# Antibody loops against a DUF1659 protein

Target, a DUF1659 domain-containing protein from Bacillales: MASEVMNSSQLRIEYNHGMDLDGKPIYKAKNYSNLKTTATPDDILNVSIAMAGLQQHELVVVQRNSNFDIVSE

Starting antibody Fv: VH: EVQLQQSGAELVRAGSSVKMSCKASGYNFTYFSLNWVKQRPGQGLEWIGYIFIKSGIKKYNEKFKGKTTLTVDKSSSTAYMQLRSLTSEDSAVYFCARTQPEGYGRYFDYWGQGTTLTVSS VL: DIQMTQTTSSLSASLGDRVTISCRASQDIGNNLNWYQQKPDGTVSLLIYYTSKLASGVPSRFSGSGSGTDYSLTISNLEQEDIATYFCQQNFKGSSTFGGGTKLEIK

The two are predicted to dock like this:
């Protein structure tokens, strides 16, 4: 029986940097390596909101990018 | 043209909940955030919080956490604010307002007309 | 939290006058200071953003200035339609605070 095990995780935060000439929003990302694999979605969101409060641009999206090992049991 | 049309006046009993709406038109709803602002009779403006429409990410003024819930329905371009456990202190006019996220700071460029809430005992 | 103070709660002036409304922040807000007008019918609209930039459609008799913690709104050549309450707002770090408002009346 195969299963998957998260081996690494990265936090990705996007901020709104205004509008381009076509009236579309400009999003810029910050990535943070070494997010604990045990971090919960609530922890990640709370930290991301706190980090957003230390800079001027509006928080738009919070994402988790993770890699998983497929293992045999 | 950009418009924010708010729902009509509400008269509700203390202890109950109310949900009011802010319908957006004339712009791409998901590109912006919406703020909610409280104004008690004869008093100033108090920021409640915002919701970024695309992601549903919310930020609340600490004073209003536990009192308010912000939600959206993208398909109808409508934002909602629910107030719970109403008291006479919640009697106020409530505005919705759009954030313009330009590089020259953040400001509320369009406002709804306001929804009057009266809480009776 | 950043507190915004408008020490003058009401102000009377004559048509044609030049009026200045003050706003002070409890800390440096880096020119992230906006002004809103609330008409007697309750309608709120943006006047000025980022200290001195006029919003679309706002008459040039409105101007803003300031830096750091001290900001002001000036109305030159006061007109009847300028009867309103004026609020400053900081929106510096993702949370927002309004001043207490200055009610302008024409005598």
């Amino acid at each position: 029986m195969a299963s998957e095990v998260m081996n690494s995780s990265q936090l990705r935060i996007e901020y709104n940097h205004g509008m381009d000439l076509d009236g579309k929003p400009i999003y810029k990302a910050k990535n943070y390596s070494n997010l604990k694999t045990t971090a919960t979605p609530d922890d990640i969101l709370n930290v991301s909101i706190a980090m957003a409060g230390l800079q001027q641009h509006e928080l738009v999206v919070v994402q988790r990018n993770s890699n998983f090992d497929i293992v045999s049991e | 043209e950009v418009q924010l049309q708010q729902s009509g006046a509400e008269l509700v009993r203390a202890g109950s909940s109310v949900k009011m709406s802010c319908k957006a038109s004339g712009y791409n709803f998901t590109y912006f955030s919406l703020n909610w602002v409280k104004q008690r009779p004869g008093q100033g403006l108090e920021w409640i919080g915002y919701i970024f429409i695309k992601s549903g990410i919310k930020k609340y003024n600490e004073k209003f956490k536990g009192k308010t819930t912000l939600t959206v329905d993208k398909s109808s371009s409508t934002a909602y604010m629910q107030l719970r456990s109403l008291t006479s202190e919640d009697s106020a006019v409530y505005f919705c307002a759009r954030t313009q996220p330009e590089g020259y700071g953040r400001y509320f460029d369009y406002w709804g007309q306001g929804t009057t809430l009266t809480v009776s005992s | 939290d950043i507190q915004m103070t408008q020490t003058t709660s009401s102000l009377s002036a004559s048509l044609g006058d030049r009026v200045t409304i003050s706003c002070r922040a409890s800390q440096d807000i880096g020119n992230n200071l906006n002004w809103y007008q609330q008409k007697p019918d309750g309608t709120v609209s943006l006047l000025i953003y980022y200290t001195s930039k006029l919003a679309s459609g706002v008459p040039s008799r409105f101007s803003g200035s300031g830096s750091g913690t001290d900001y002001s709104l000036t109305i030159s050549n006061l007109e009847q339609e300028d009867i309103a309450t004026y609020f400053c707002q900081q929106n510096f770090k993702g949370s927002s605070t309004f001043g207490g408002g200055t009610k302008l009346e024409i005598k």

The site includes a helix (L45 to G53), a loop (Q55 to L59), the following strand (V60 to V62), and strand residues between N16 and Y27. Antibody residues are labelled VH or VL and numbered sequentially along each chain; unlabelled residues are the target's.

All structures and binding effects here are computed, and none is measured. Each design is built on and compared with the best so far, the incumbent. The starting Fv has no reliable pose.

## The VH loops

Q: What does VH I57->W do in CDR-H2?

A: Predicted affinity falls. Neither version settles into a dependable pose, so contacts cannot explain why.

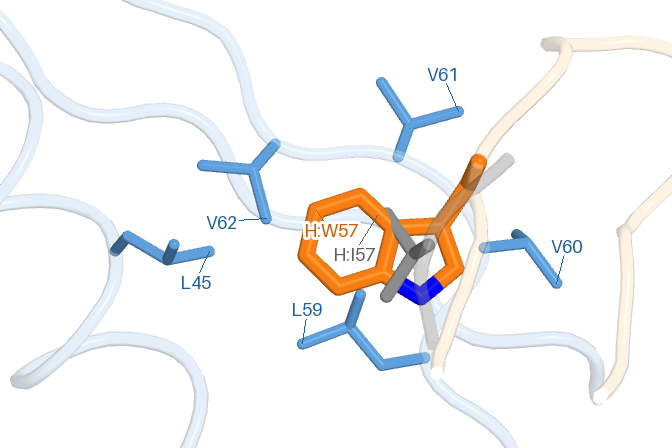
VH I57->W beside L59, V60 and V62, with the old side chain gray, the new one orange and target residues blue. Only one of the repeated predictions is pictured each time, with dashes for its possible hydrogen bonds; only those that persist from model to model count as bonds in the text.

Q: How does VH Y31->E/F32->L fare in CDR-H1?

A: It scores below the incumbent. Two aromatic rings give way to an acid and an aliphatic side chain, but placement remains too uncertain to interpret.

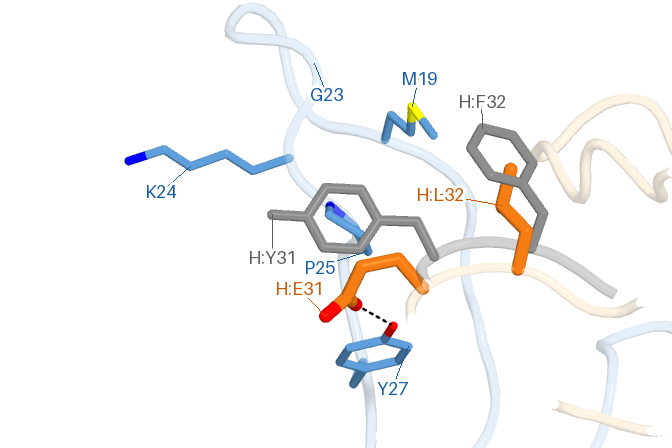
VH Y31->E/F32->L near M19, P25 and Y27.

Q: What follows from VH P101->N in CDR-H3?

A: Predicted affinity rises, and this becomes the incumbent. A credible pose appears, with VH N101 resting against N16 and hydrogen-bonding to E58. Unlike proline, asparagine can donate hydrogen bonds to a carboxylate, which plausibly helps anchor the loop.

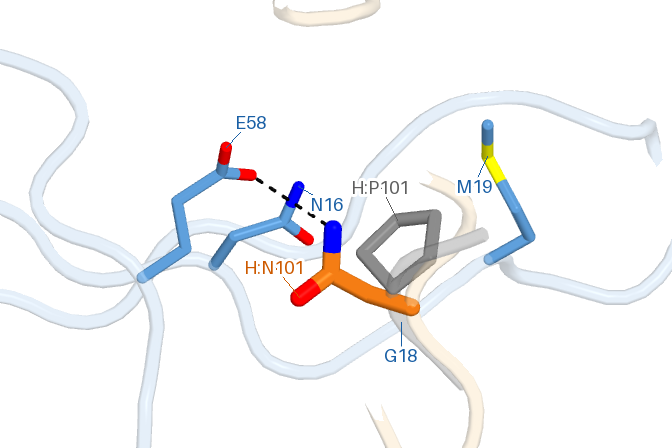
VH P101->N with N16, M19 and E58.

Q: What about VH Y104->P, in the same loop?

A: The prediction is essentially unchanged, so the incumbent stays. Tyrosine lies against Q56 and H57, while proline reaches only Q56, suggesting that the ring contributes little.

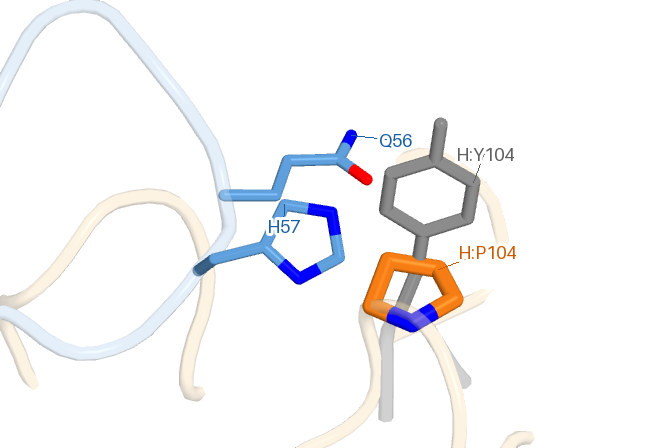
VH Y104->P beside Q56 and H57.

## Around Q56 and E58

Q: How does VH I57->L/Y104->P with VL N91->K/K93->G compare?

A: It scores above the incumbent, and all four edits carry forward. In CDR-L3, VL K91 forms a salt bridge with E58, where asparagine had no stable contact. VL G93 trades lysine's packing on G53 for a backbone-to-backbone hydrogen bond with Q56. VH L57 stays on the hydrophobic L59 and V62, exchanging V61 for V60, while VH P104 only grazes Q56. Charge pairing and a closer backbone fit may both help, though neither is isolated.

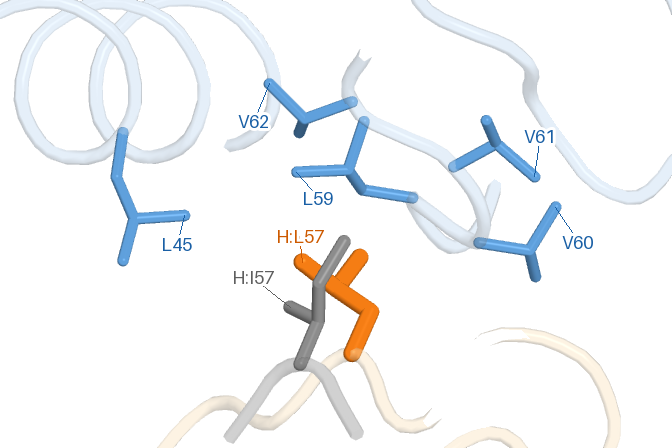
VH I57->L against L59, V60, V61 and V62.

Q: What is the effect of VL N32->Y in CDR-L1?

A: The design is less likely to bind, by the model, and is dropped. Asparagine merely brushes Q56, whereas tyrosine packs and hydrogen-bonds there. However, VH R106 loses its own packing and hydrogen bond to that side chain, so the two may be competing for it.

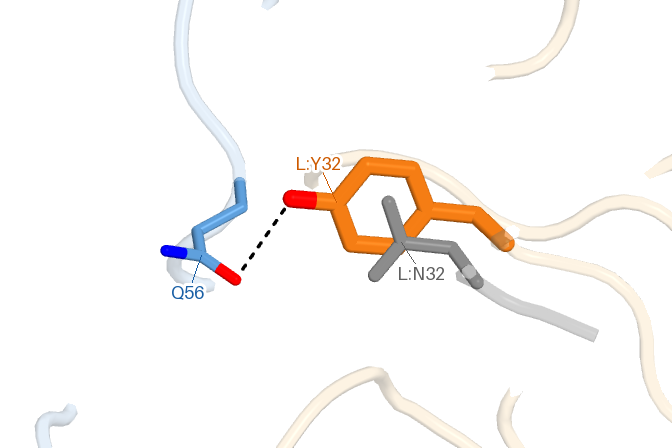
VL N32->Y beside Q56.

Q: Where does VH Y50->N/S55->L, in CDR-H2, leave the design?

A: Below the incumbent in predicted affinity. VH N50 hydrogen-bonds to E58, but tyrosine's packing there and its bond to the L59 backbone disappear. VH L55 touches V61 yet has no hydroxyl to keep serine's bond to the V60 backbone. VH K59 picks up bonds to E58 and L59, while VH R106 loses the Q56 side chain; the gains apparently fall short.

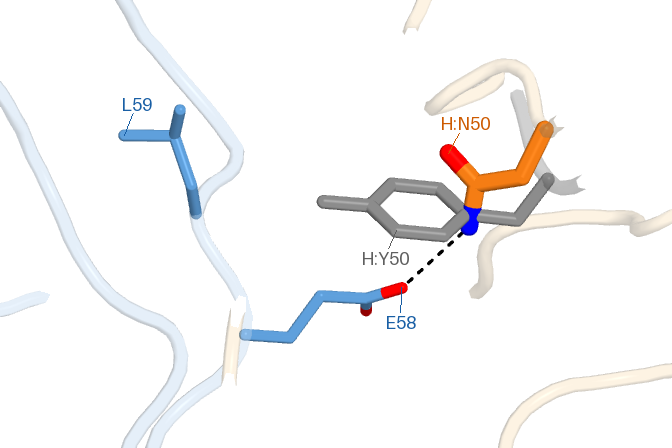
VH Y50->N with E58 and L59.

## The aromatic side chains and CDR-L3

Q: How does the model judge VH Y31->F/F52->L?

A: Predicted affinity falls sharply, and the pose becomes unreliable. In the incumbent, VH Y31 lies on M19 and P25, and VH F52 on Y27 and V60. Leucine may fill the latter patch less well than a flat ring, but the lost tyrosine hydroxyl could also matter.

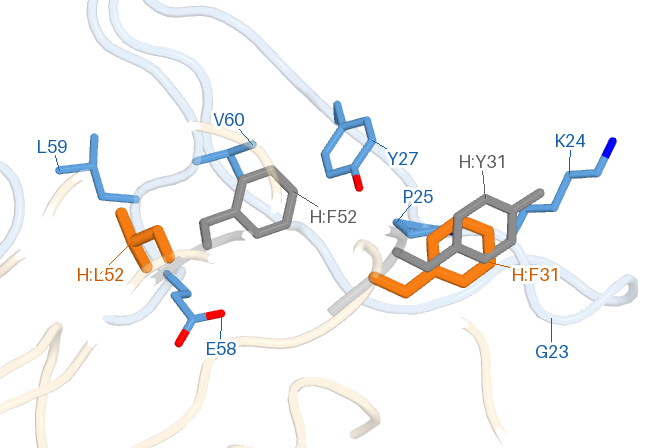
VH Y31->F/F52->L near P25, Y27 and V60.

Q: What happens with VH F32->I/F52->Y and VL F92->I/G93->Y?

A: The design scores far below the incumbent and has no trustworthy pose. The edits disturb VH F32 on M19, VH F52 on Y27 and V60, VL F92 along L54 to Q56, and VL G93 at the Q56 backbone. Tyrosine could crowd the glycine's close approach, though any of the four might be responsible.

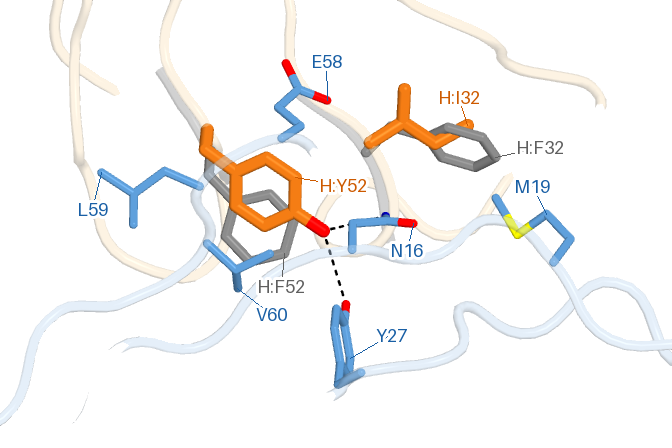
VH F32->I/F52->Y near M19, Y27 and V60.

Q: And VH L34->I/T99->S with VL G93->K?

A: This is computed to be strongly unfavorable, with no dependable pose. Beforehand, VH L34 has no lasting target contact and VH T99 only skims E58. Suspicion therefore falls on restoring lysine at VL 93, which may obstruct the backbone pairing with Q56.

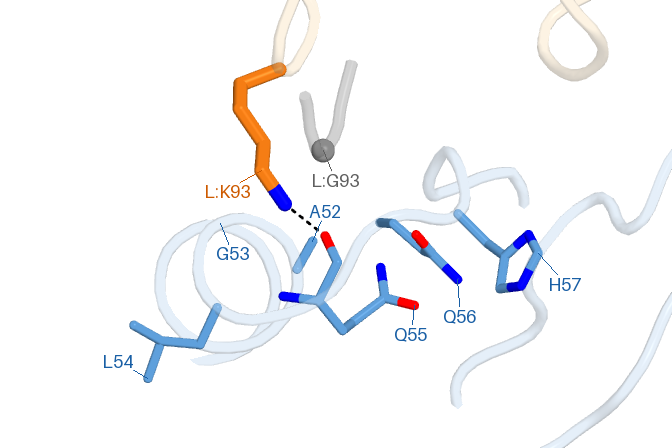
VL G93->K beside G53, Q55 and Q56.

## The VH and VL faces of the target loop

Q: What comes of VH N28->T/R106->N?

A: The design is more likely to bind, by the model, and becomes the incumbent. VH 28 has no steady contact before or after. In CDR-H3, arginine's packing and hydrogen bonds at Q56 vanish without replacement, while VH T99 now packs and hydrogen-bonds with E58. A shorter side chain may let the loop settle differently, but the contacts explain the gain only partly.

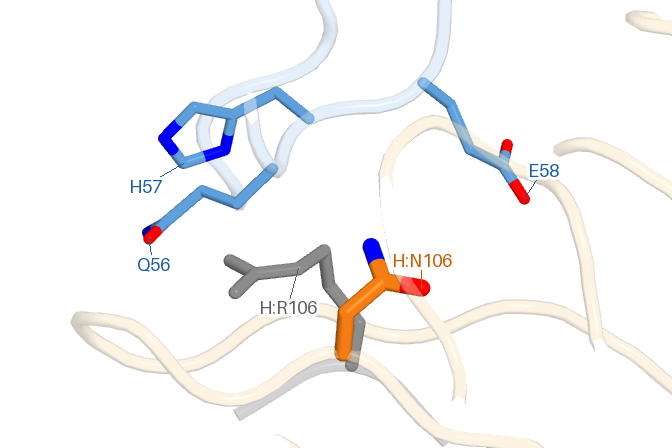
VH R106->N near Q56, H57 and E58.

Q: How does VH S33->L with VL K91->R turn out?

A: Predicted affinity drops steeply, and the model cannot place the Fv reliably. Both original residues engage E58, serine by a hydrogen bond and lysine by a salt bridge. Leucine cannot replace that hydroxyl, and arginine, though still positive, may be too bulky.

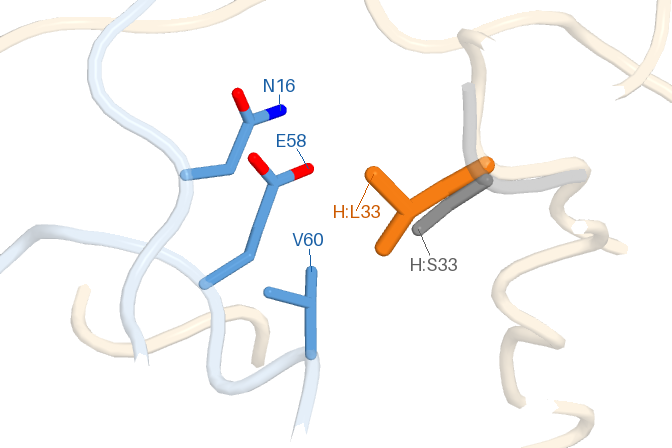
VH S33->L near N16, E58 and V60.

Q: What results from VH Y50->D with VL N32->Y?

A: It scores above the incumbent, and both edits are kept. VL Y32 again turns a glancing touch on Q56 into packing and a hydrogen bond, perhaps useful now that VH R106 is gone. VH D50 gives up tyrosine's contacts with E58 and L59, and VH K59 takes over the bond to the L59 backbone. The aspartate sits near E58, a like-charge pairing that should repel, so the gain may come despite it.

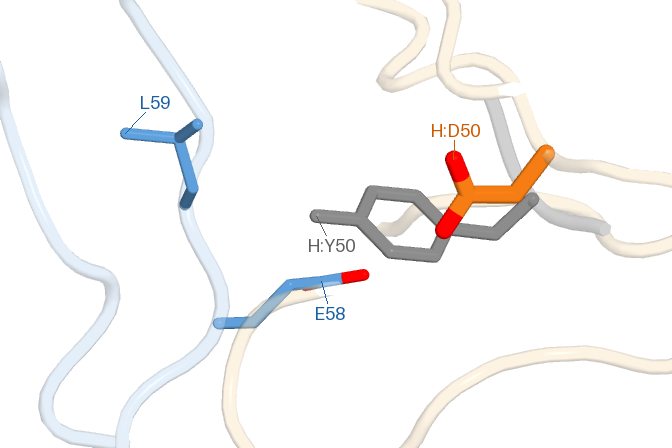
VH Y50->D beside E58 and L59.

## The helix and neighboring backbone

Q: How does VH K59->V with VL F92->H compare?

A: It is far less likely to bind, by the model. VH V59 still contacts I49 but cannot donate lysine's hydrogen bond to the L59 backbone. VL H92 makes only light contact where phenylalanine packed against G53 and Q55. Either loss could contribute.

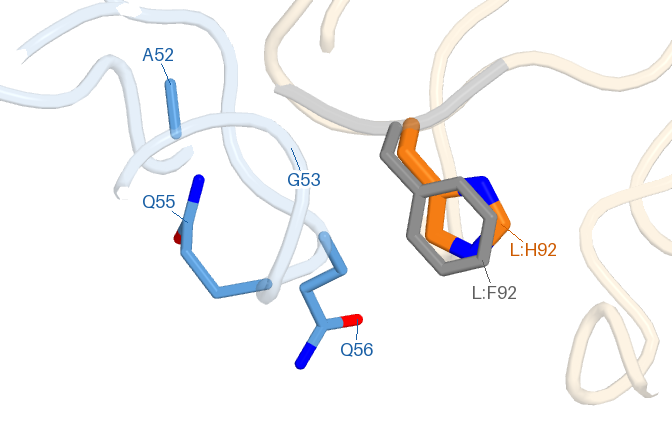
VL F92->H near G53, Q55 and Q56.

Q: What does VH S55->G/N106->Y do?

A: Predicted affinity falls a long way. VH N106 bonds to the Q56 backbone in this incumbent; tyrosine instead bonds to the backbones of N16 and E58 and packs against H57 and E58. Meanwhile, VH G55 loses serine's bond to V60, and VH K59 leaves I49. The missing hydroxyl or the added bulk may outweigh the new contacts.

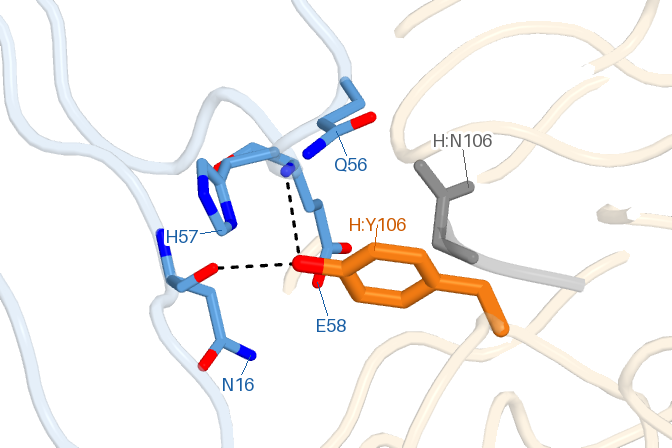
VH N106->Y with N16, Q56, H57 and E58.

Q: What is the outcome of VH F32->H with VL F92->N/G94->A?

A: The combination is computed to be favorable and becomes the incumbent. VL N92 gives up packing on Q55 but stays against G53 and hydrogen-bonds to its backbone. VL A94 packs against I49 and A52, which glycine hardly reached. VH H32 keeps only a faint version of phenylalanine's contact with M19. A closer fit to the helix is a plausible reason, although the edits are not separated.

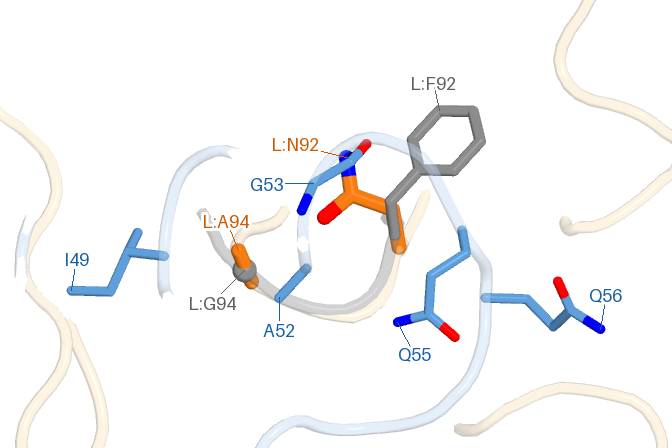
VL F92->N/G94->A beside I49, A52 and G53.

## What this target wants

The best design, with a confidently modelled interface and predicted affinity far above the start: VH: EVQLQQSGAELVRAGSSVKMSCKASGYTFTYHSLNWVKQRPGQGLEWIGDIFIKSGLKKYNEKFKGKTTLTVDKSSSTAYMQLRSLTSEDSAVYFCARTQNEGPGNYFDYWGQGTTLTVSS VL: DIQMTQTTSSLSASLGDRVTISCRASQDIGNYLNWYQQKPDGTVSLLIYYTSKLASGVPSRFSGSGSGTDYSLTISNLEQEDIATYFCQQKNGASSTFGGGTKLEIK

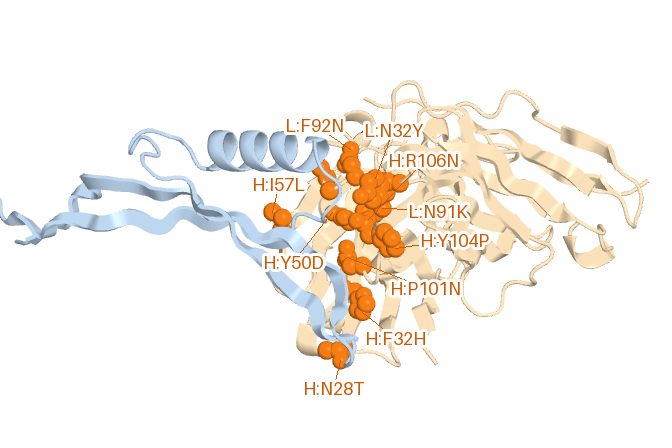
The whole final complex, with the target pale blue, the binder pale orange and side chains that differ from the start as orange spheres.

The predictions favor hydrogen-bond donors around E58, supplied by VH S33 and VH N101; the latter is the only edit to improve a design on its own. VL K91 is retained, although its salt bridge is not among the final contacts. Nothing shows that the nearby VH D50 is itself helpful.

Exposed target backbone takes polar partners: VH S55 for V60, VH K59 for L59, VH N106 for Q56 and VL N92 for G53. VL G93 pairs its own backbone with A52, Q55 and L59, and the small VL A94 fits against the helix.

Packing comes from aromatic VH Y31 over G23 to P25, VH F52 on Y27 and V60, and aliphatic VH L57 along L59 to V62. VL Y32 covers Q56, but is favored only in a design carrying VH N106 and VH D50.

The predictions argue against bulk at VL 93, losing the serines at VH 33 and 55, or replacing VH F52 or VH K59, though each warning comes from combined edits. Extra contacts alone are a poor guide when they displace existing ones.